User: What is the target?

Expert: It is a (2Fe-2S) ferredoxin domain-containing protein from the Terrabacteria group of bacteria.

User: The target sequence is: MVVITVCVGSSCYIKGAHAVAECFQALISLHKLDARVELKGTFCLDRCKDGVAVTVNGQSLARVTPETAKEAFEKHILTEGGVK

The starting design, a 93-residue minibinder, is: SSKEEVLKVAEEIADMIVDIAPEFYKPLSKKEIEEVVEEIFNKLENVVKNGGTPEDLKKVEPPLVVSDEGENEEVAKEIAKEHKDEFKKKIKG

In silico complex, binder last:
């Protein structure tokens, strides 16, 4: 089981967090990983930065934007997470 | 004190649930939104009442219902606001 958390607790990046989460959910469905990958939110209370705070099994990624979300998923969930 | 800090963080998270609910829960029915929001606030209340830390509060995981569809932005906001107001009273009692 791979657990992805997306910080939704940044008031100035809520739509960005939603877009990242939507991308991750679409990729989970596309790759048929619903039983192997879990997507959750957190209240990290971080301030606005150049992206969304994301963790994979508790490990923080570089900030993720809607534009980089697919690449981040492929690298950190599919390849490094061993679900592919 | 640590209790004062926990309450401050709990209130910040409660306000933030009001902000996120329209975006994340608009695809749900009114009844589903009430259930999800109630569960989130119940988890937060349990952390506070069991002597938890601000980090324990941040570990409460709101469900993510991700879709661009849905009409219940305002319903989700109102439900979250009502539960926020009740929650703030409960943790200060």

Where does it sit?

Expert: It covers the target's loop at V8 and G9, the helix face from I14 to Q25, and the strand and loop from K40 to L45, mainly using its first helix and a loop around positions 61 to 68. All structures and binding outcomes here are computed, not measured. Each variant carries mutations in the binder and is compared with the incumbent, the best design so far.

User: What happens with V9Y, D19I, E61L and S67Q?

Expert: Predicted binding is greatly reduced. Binder E61 has a salt bridge to target K40 that leucine cannot make, S67 has a backbone hydrogen bond to target H18, and V9 and D19 only graze the target. The variant cannot be placed reliably, so the cause stays open.

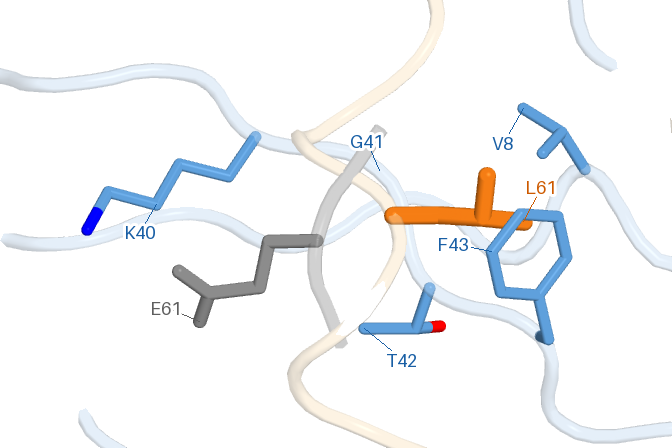
E61L, laid onto the earlier pose near target K40 to F43, with the old side chain gray, the new one orange and target residues blue. Dashes in these pictures mark polar contacts in a single prediction; a bond that most other predictions lack is treated as absent in the text.

User: And I20L with L64A?

Expert: This variant ranks lower. Binder L20 keeps isoleucine's contact with target V8, but alanine at loop position 64 loses target K40 and hardly reaches G41. The shorter side chain is the likelier cause, though it is not tested alone.

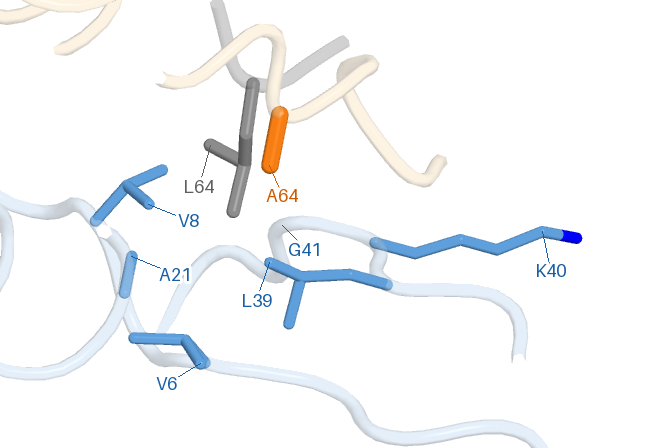
L64A beside target L39, K40 and G41.

User: How about E12K and K58V?

Expert: The pair is predicted to be neutral, so the incumbent stays. Binder position 12 gives up a faint contact with target L45, while valine at 58, in the third helix, meets L45 as lysine does. That contact seems to need no charge.

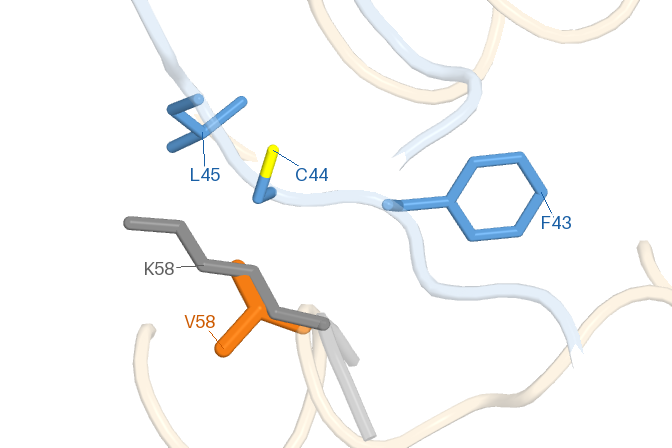
K58V with target F43, C44 and L45.

User: What do K49E, D56A, L64V and D85E do?

Expert: Predicted binding is essentially unchanged. Only position 64 is at the interface, where valine keeps target K40 but loses G41, and binder F24 picks up target I14. A smaller branched hydrophobic residue appears tolerable in this setting.

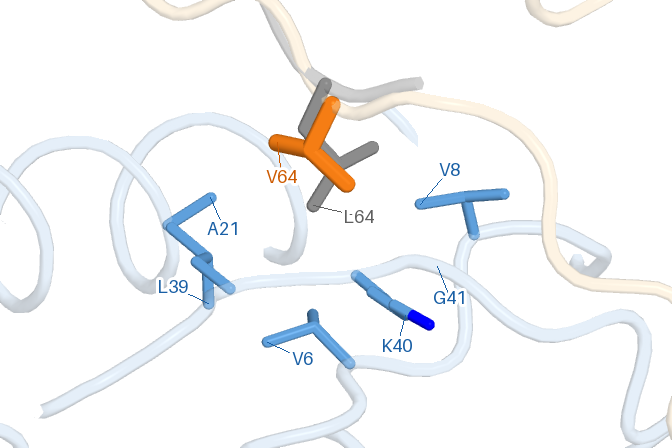
L64V near target L39, K40 and G41.

User: And V9A, E12Y, P62G and S67D?

Expert: There is no clear predicted gain or loss. Binder Y12 rests against target L45. G62 trades proline's packing along target G41 to F43 for a backbone hydrogen bond with G41, using an amide hydrogen that proline lacks. Meanwhile, D67 loses the bond to target H18 and binder E61 loses its salt bridge, so the changes may cancel.

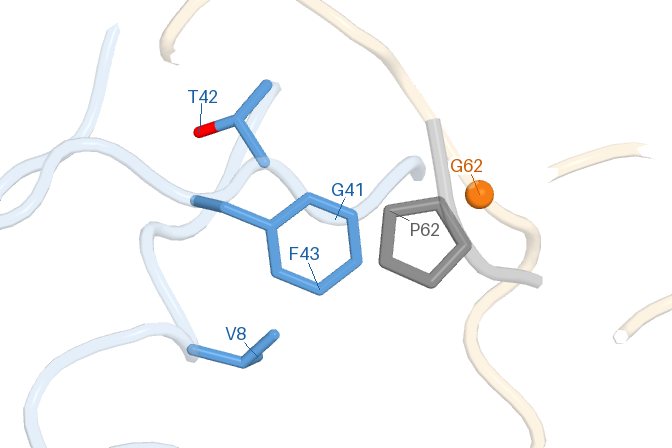
P62G alongside target G41, T42 and F43.

User: What about P62F with D68N?

Expert: Predicted binding is improved, and this becomes the incumbent. Binder F62 keeps proline's contacts, reaches target V8 and bonds to the backbone of target G41, combining a large hydrophobic ring with an available amide. N68 removes a negative charge near target E22, although the backbone bond there goes too. Either mutation could contribute, and the gain comes despite losing the E61 salt bridge.

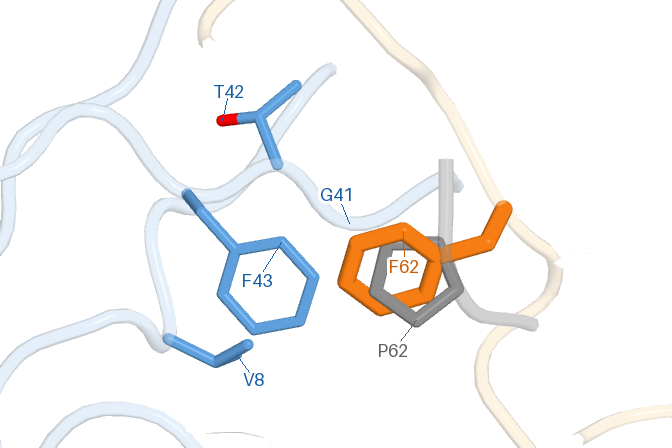
P62F among target V8, G41, T42 and F43.

User: How do E4K, E23M and P27G fare?

Expert: They rank higher and are all carried forward. In the first helix, binder E23 lies against target H18, whereas M23 also reaches I14 and K15 and makes a backbone hydrogen bond to H18. Its flexible, nonpolar chain plausibly suits that helix face. Positions 4 and 27 do not touch the target, but could act indirectly.

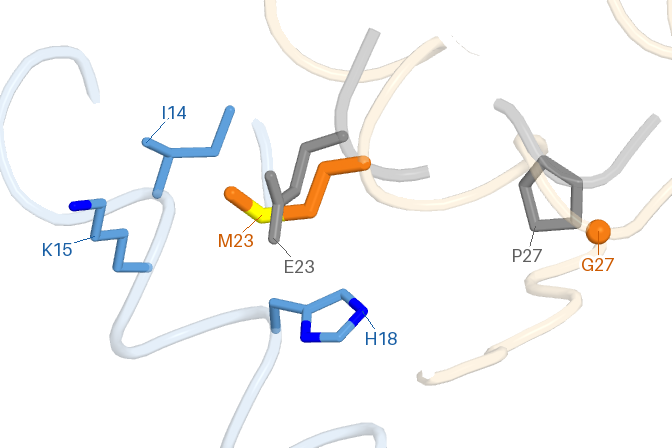
E23M and P27G, with target I14, K15 and H18.

User: And I13M with E61P?

Expert: That is a large predicted loss. Binder M13 keeps target F43 but loses L45, and P61 keeps target K40 but loses T5. Binder I20 also leaves target V8, and L64 loses a backbone bond that the incumbent makes with target L39. Proline may bend the loop away from that strand.

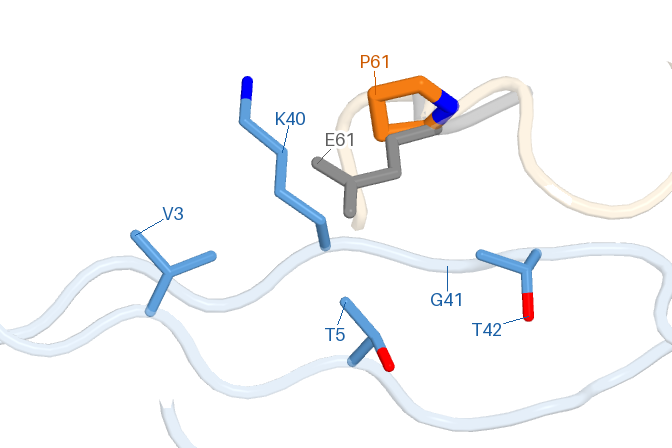
E61P near target T5 and K40.

User: What comes of S1G and I20Q?

Expert: The combination is computed to be unfavorable. Binder I20 in the first helix touches target V8, I14 and F43, while glutamine retains only I14. Since position 1 is off the interface, a polar amide in this hydrophobic patch is the probable cause.

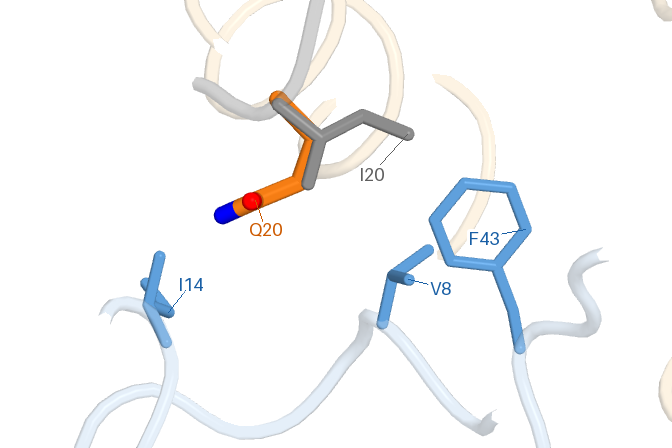
I20Q facing target V8, I14 and F43.

User: And E12Q, M23F, L64S and V66I?

Expert: Predicted binding is reduced. Binder L64 spans target V8 and L39 to G41, but the small, polar serine keeps only L39, without the backbone bond. F23 loses target K15, I66 loses target H18, and position 12 stays marginal. The cost may be shared among several thinned contacts.

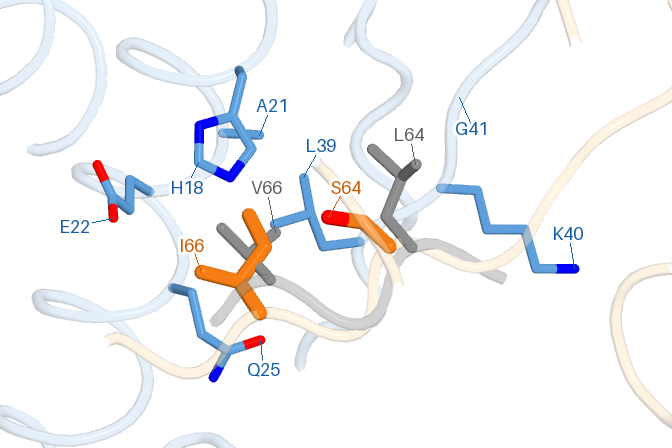
L64S and V66I, with target H18, A21, E22 and L39 to G41.

User: What about F24H and E61N?

Expert: These are predicted to be deleterious. Histidine at binder position 24 stays against target H18 but loses V8, perhaps because its ring is smaller and more polar. N61 only brushes the target strand, where the longer glutamate lies against T5 and K40.

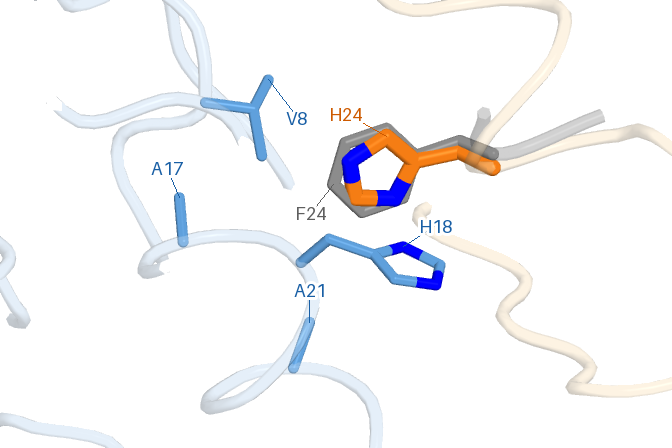
F24H near target V8 and H18.

User: How does the variant with I13L, I20M, E61L and V66I compare?

Expert: It ranks lower. Binder L13 preserves its contacts, but M20 loses target I14 and F43, L61 makes only glancing contact, and I66 swaps target H18 for Q25. Binder L64 also loses its backbone bond. All the new residues are hydrophobic, which suggests that shape matters too.

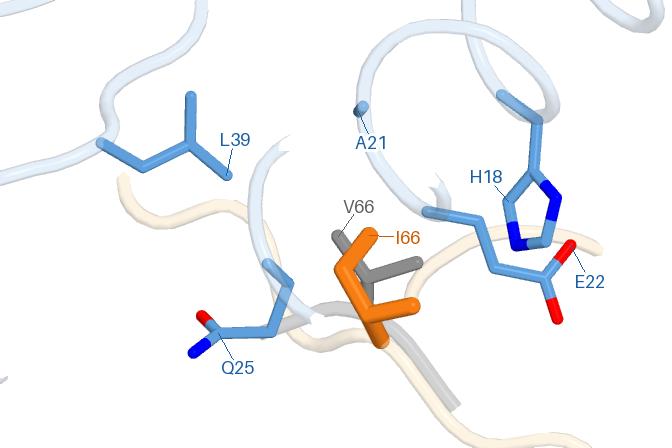
V66I against target H18, A21, E22 and Q25.

User: And F24V, L64Q and N68R?

Expert: The result is a predicted loss. None of the new residues holds a lasting contact. That removes binder F24 from target V8 and H18, L64 from target V8 and the strand, and the hydrogen bond that N68 makes to target E22 in the incumbent.

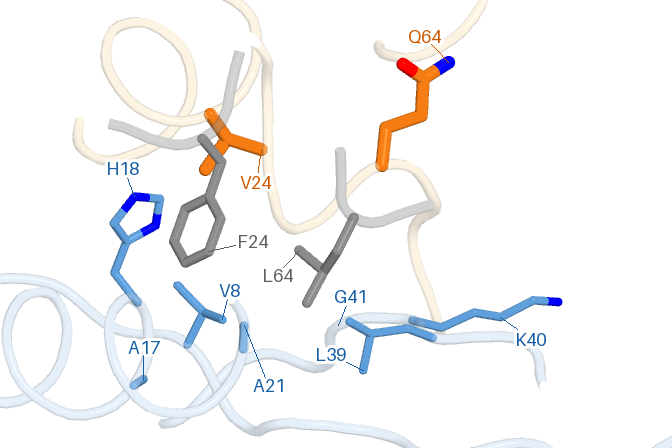
L64Q and F24V, with target V8, H18 and L39 to G41.

User: What do D19S, A21V, T53S and K77E do?

Expert: They are computed to be favorable, and the variant becomes the incumbent. Binder position 19 grazes target I14 before and after, and the others make no contact. Elsewhere, binder V66 gains packing and a backbone hydrogen bond with target Q25, and S67 a backbone bond with target H18. The loop may be better seated, but the contacts do not show which mutation is responsible.

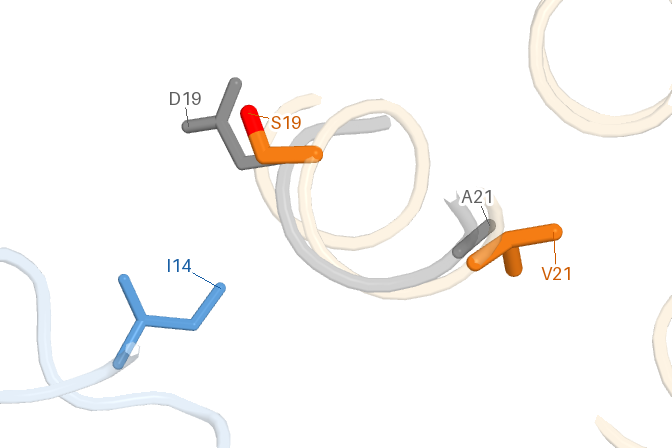
D19S and A21V in the binder, with target I14.

User: And F62Q with P63F?

Expert: Predicted binding is sharply reduced, and no dependable pose emerges. The mutations remove the binder ring that covers target V8 and G41 to F43, along with a proline that only skims target L39. Lost packing and a changed loop shape are both possible explanations.

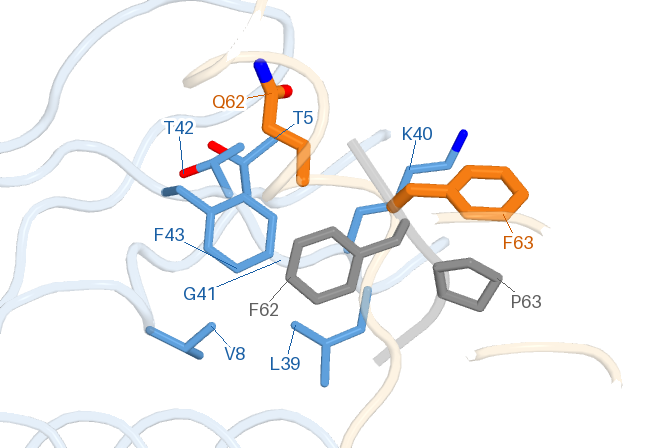
F62Q and P63F, laid onto the earlier pose near target V8 and L39 to F43.

User: What happens with I13R, M16V, F24Y and P63M?

Expert: This variant ranks far lower. The binder shifts: R13 loses target L45, V16 moves from target G9 and L45 to F43, and Y24 leaves target V8 and H18 for A21. M63 merely brushes target E38, and binder I20 and M23 both lose target I14. Changing charge and size along the first helix probably spoils its hydrophobic fit.

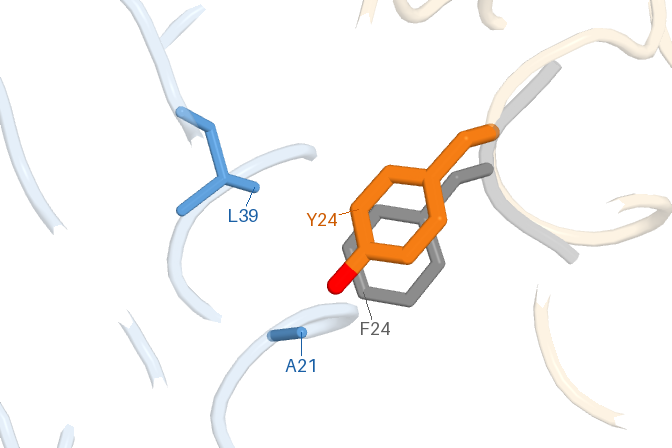
F24Y near target A21 and L39, with the old binder laid onto the new pose.

User: How about L57F, V60F, L64Y and V65D?

Expert: They are predicted to be strongly deleterious. Binder F60 gains packing against target F43 and a backbone bond to T42, while F57 makes light contact and D65 none. Y64 hydrogen-bonds to target H18 but loses V6, V8 and G41, and binder M16 and K58 lose target L45. The added bulk may displace existing packing, outweighing the new bonds.

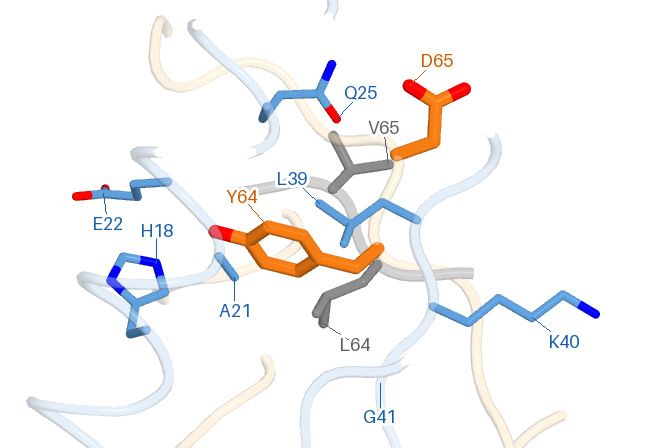
L64Y and V65D, with target H18, A21, L39 and K40.

User: And I13V with L64A?

Expert: The predicted loss is large. Binder V13 still touches target F43 and L45. A64 keeps the backbone bond to target L39 but no longer reaches V6, V8 or G41. As with the earlier L64A variant, this suggests that side-chain volume matters there, although I13V may contribute.

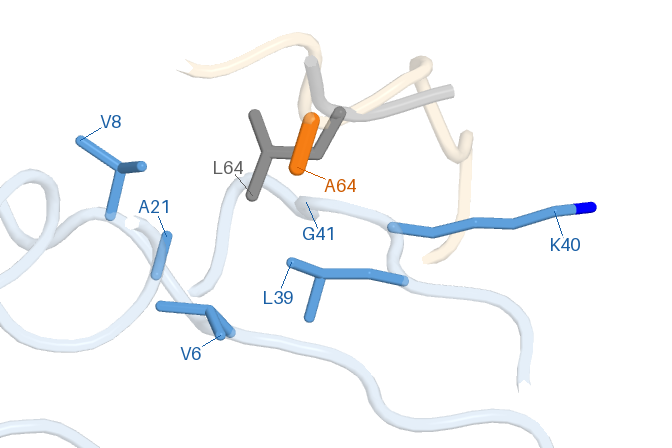
L64A with target V6, V8 and L39 to G41.

User: What about F24V and N68R without a mutation at 64?

Expert: Predicted binding is again reduced. Binder V24 reaches neither target V8 nor H18. R68 lies against target E22 but lacks asparagine's hydrogen bond, and forms no salt bridge despite the opposite charges. The pair is thus costly even with L64 intact.

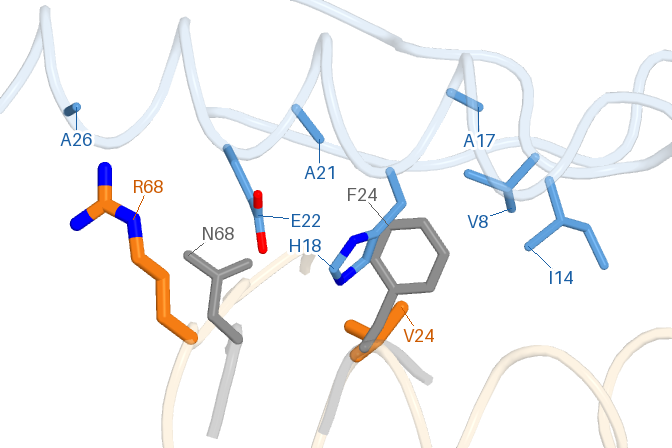
F24V and N68R, with target V8, H18 and E22.

User: Which design is best overall?

Expert: It is the incumbent carrying E4K, D19S, A21V, E23M, P27G, T53S, P62F, D68N and K77E. It ranks far higher than the start, with a confidently predicted interface.

Its sequence is: SSKKEVLKVAEEIADMIVSIVPMFYKGLSKKEIEEVVEEIFNKLENVVKNGGSPEDLKKVEFPLVVSNEGENEEVAEEIAKEHKDEFKKKIKG

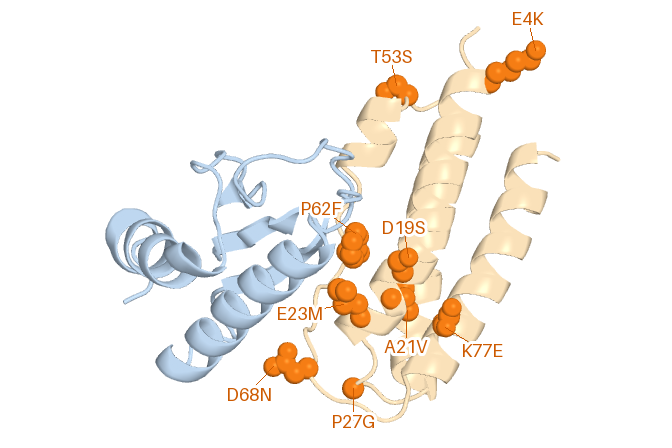
The final complex, with the target pale blue, the binder pale orange and side chains that differ from the start as orange spheres.

User: What does this target want from a binder?

Expert: The predictions favor a well-fitted hydrophobic surface edged by hydrogen bonds, though grouped mutations leave individual preferences uncertain. In the binder's first helix, I13, M16 and I17 cover target F43 and L45 between them. Position 20 suits isoleucine against target V8, I14 and F43, position 23 suits methionine along the target helix, and position 24 suits phenylalanine between target V8 and H18.

In the binder's loop, the predictions favor phenylalanine at 62 and leucine at 64, which both reach target V8 and bond to the backbone of the target strand, at G41 and L39 respectively. Long glutamate at 61, compact valine at 66 and neutral asparagine at 68, beside target E22, complete the fit.

They disfavor polar residues at 20, 24 and 64, shrinking 24 to valine or 64 to alanine, and crowding the loop with further aromatic rings. Proline at 61 and arginine at 13 also warrant caution, as each appears in a variant with a large predicted loss.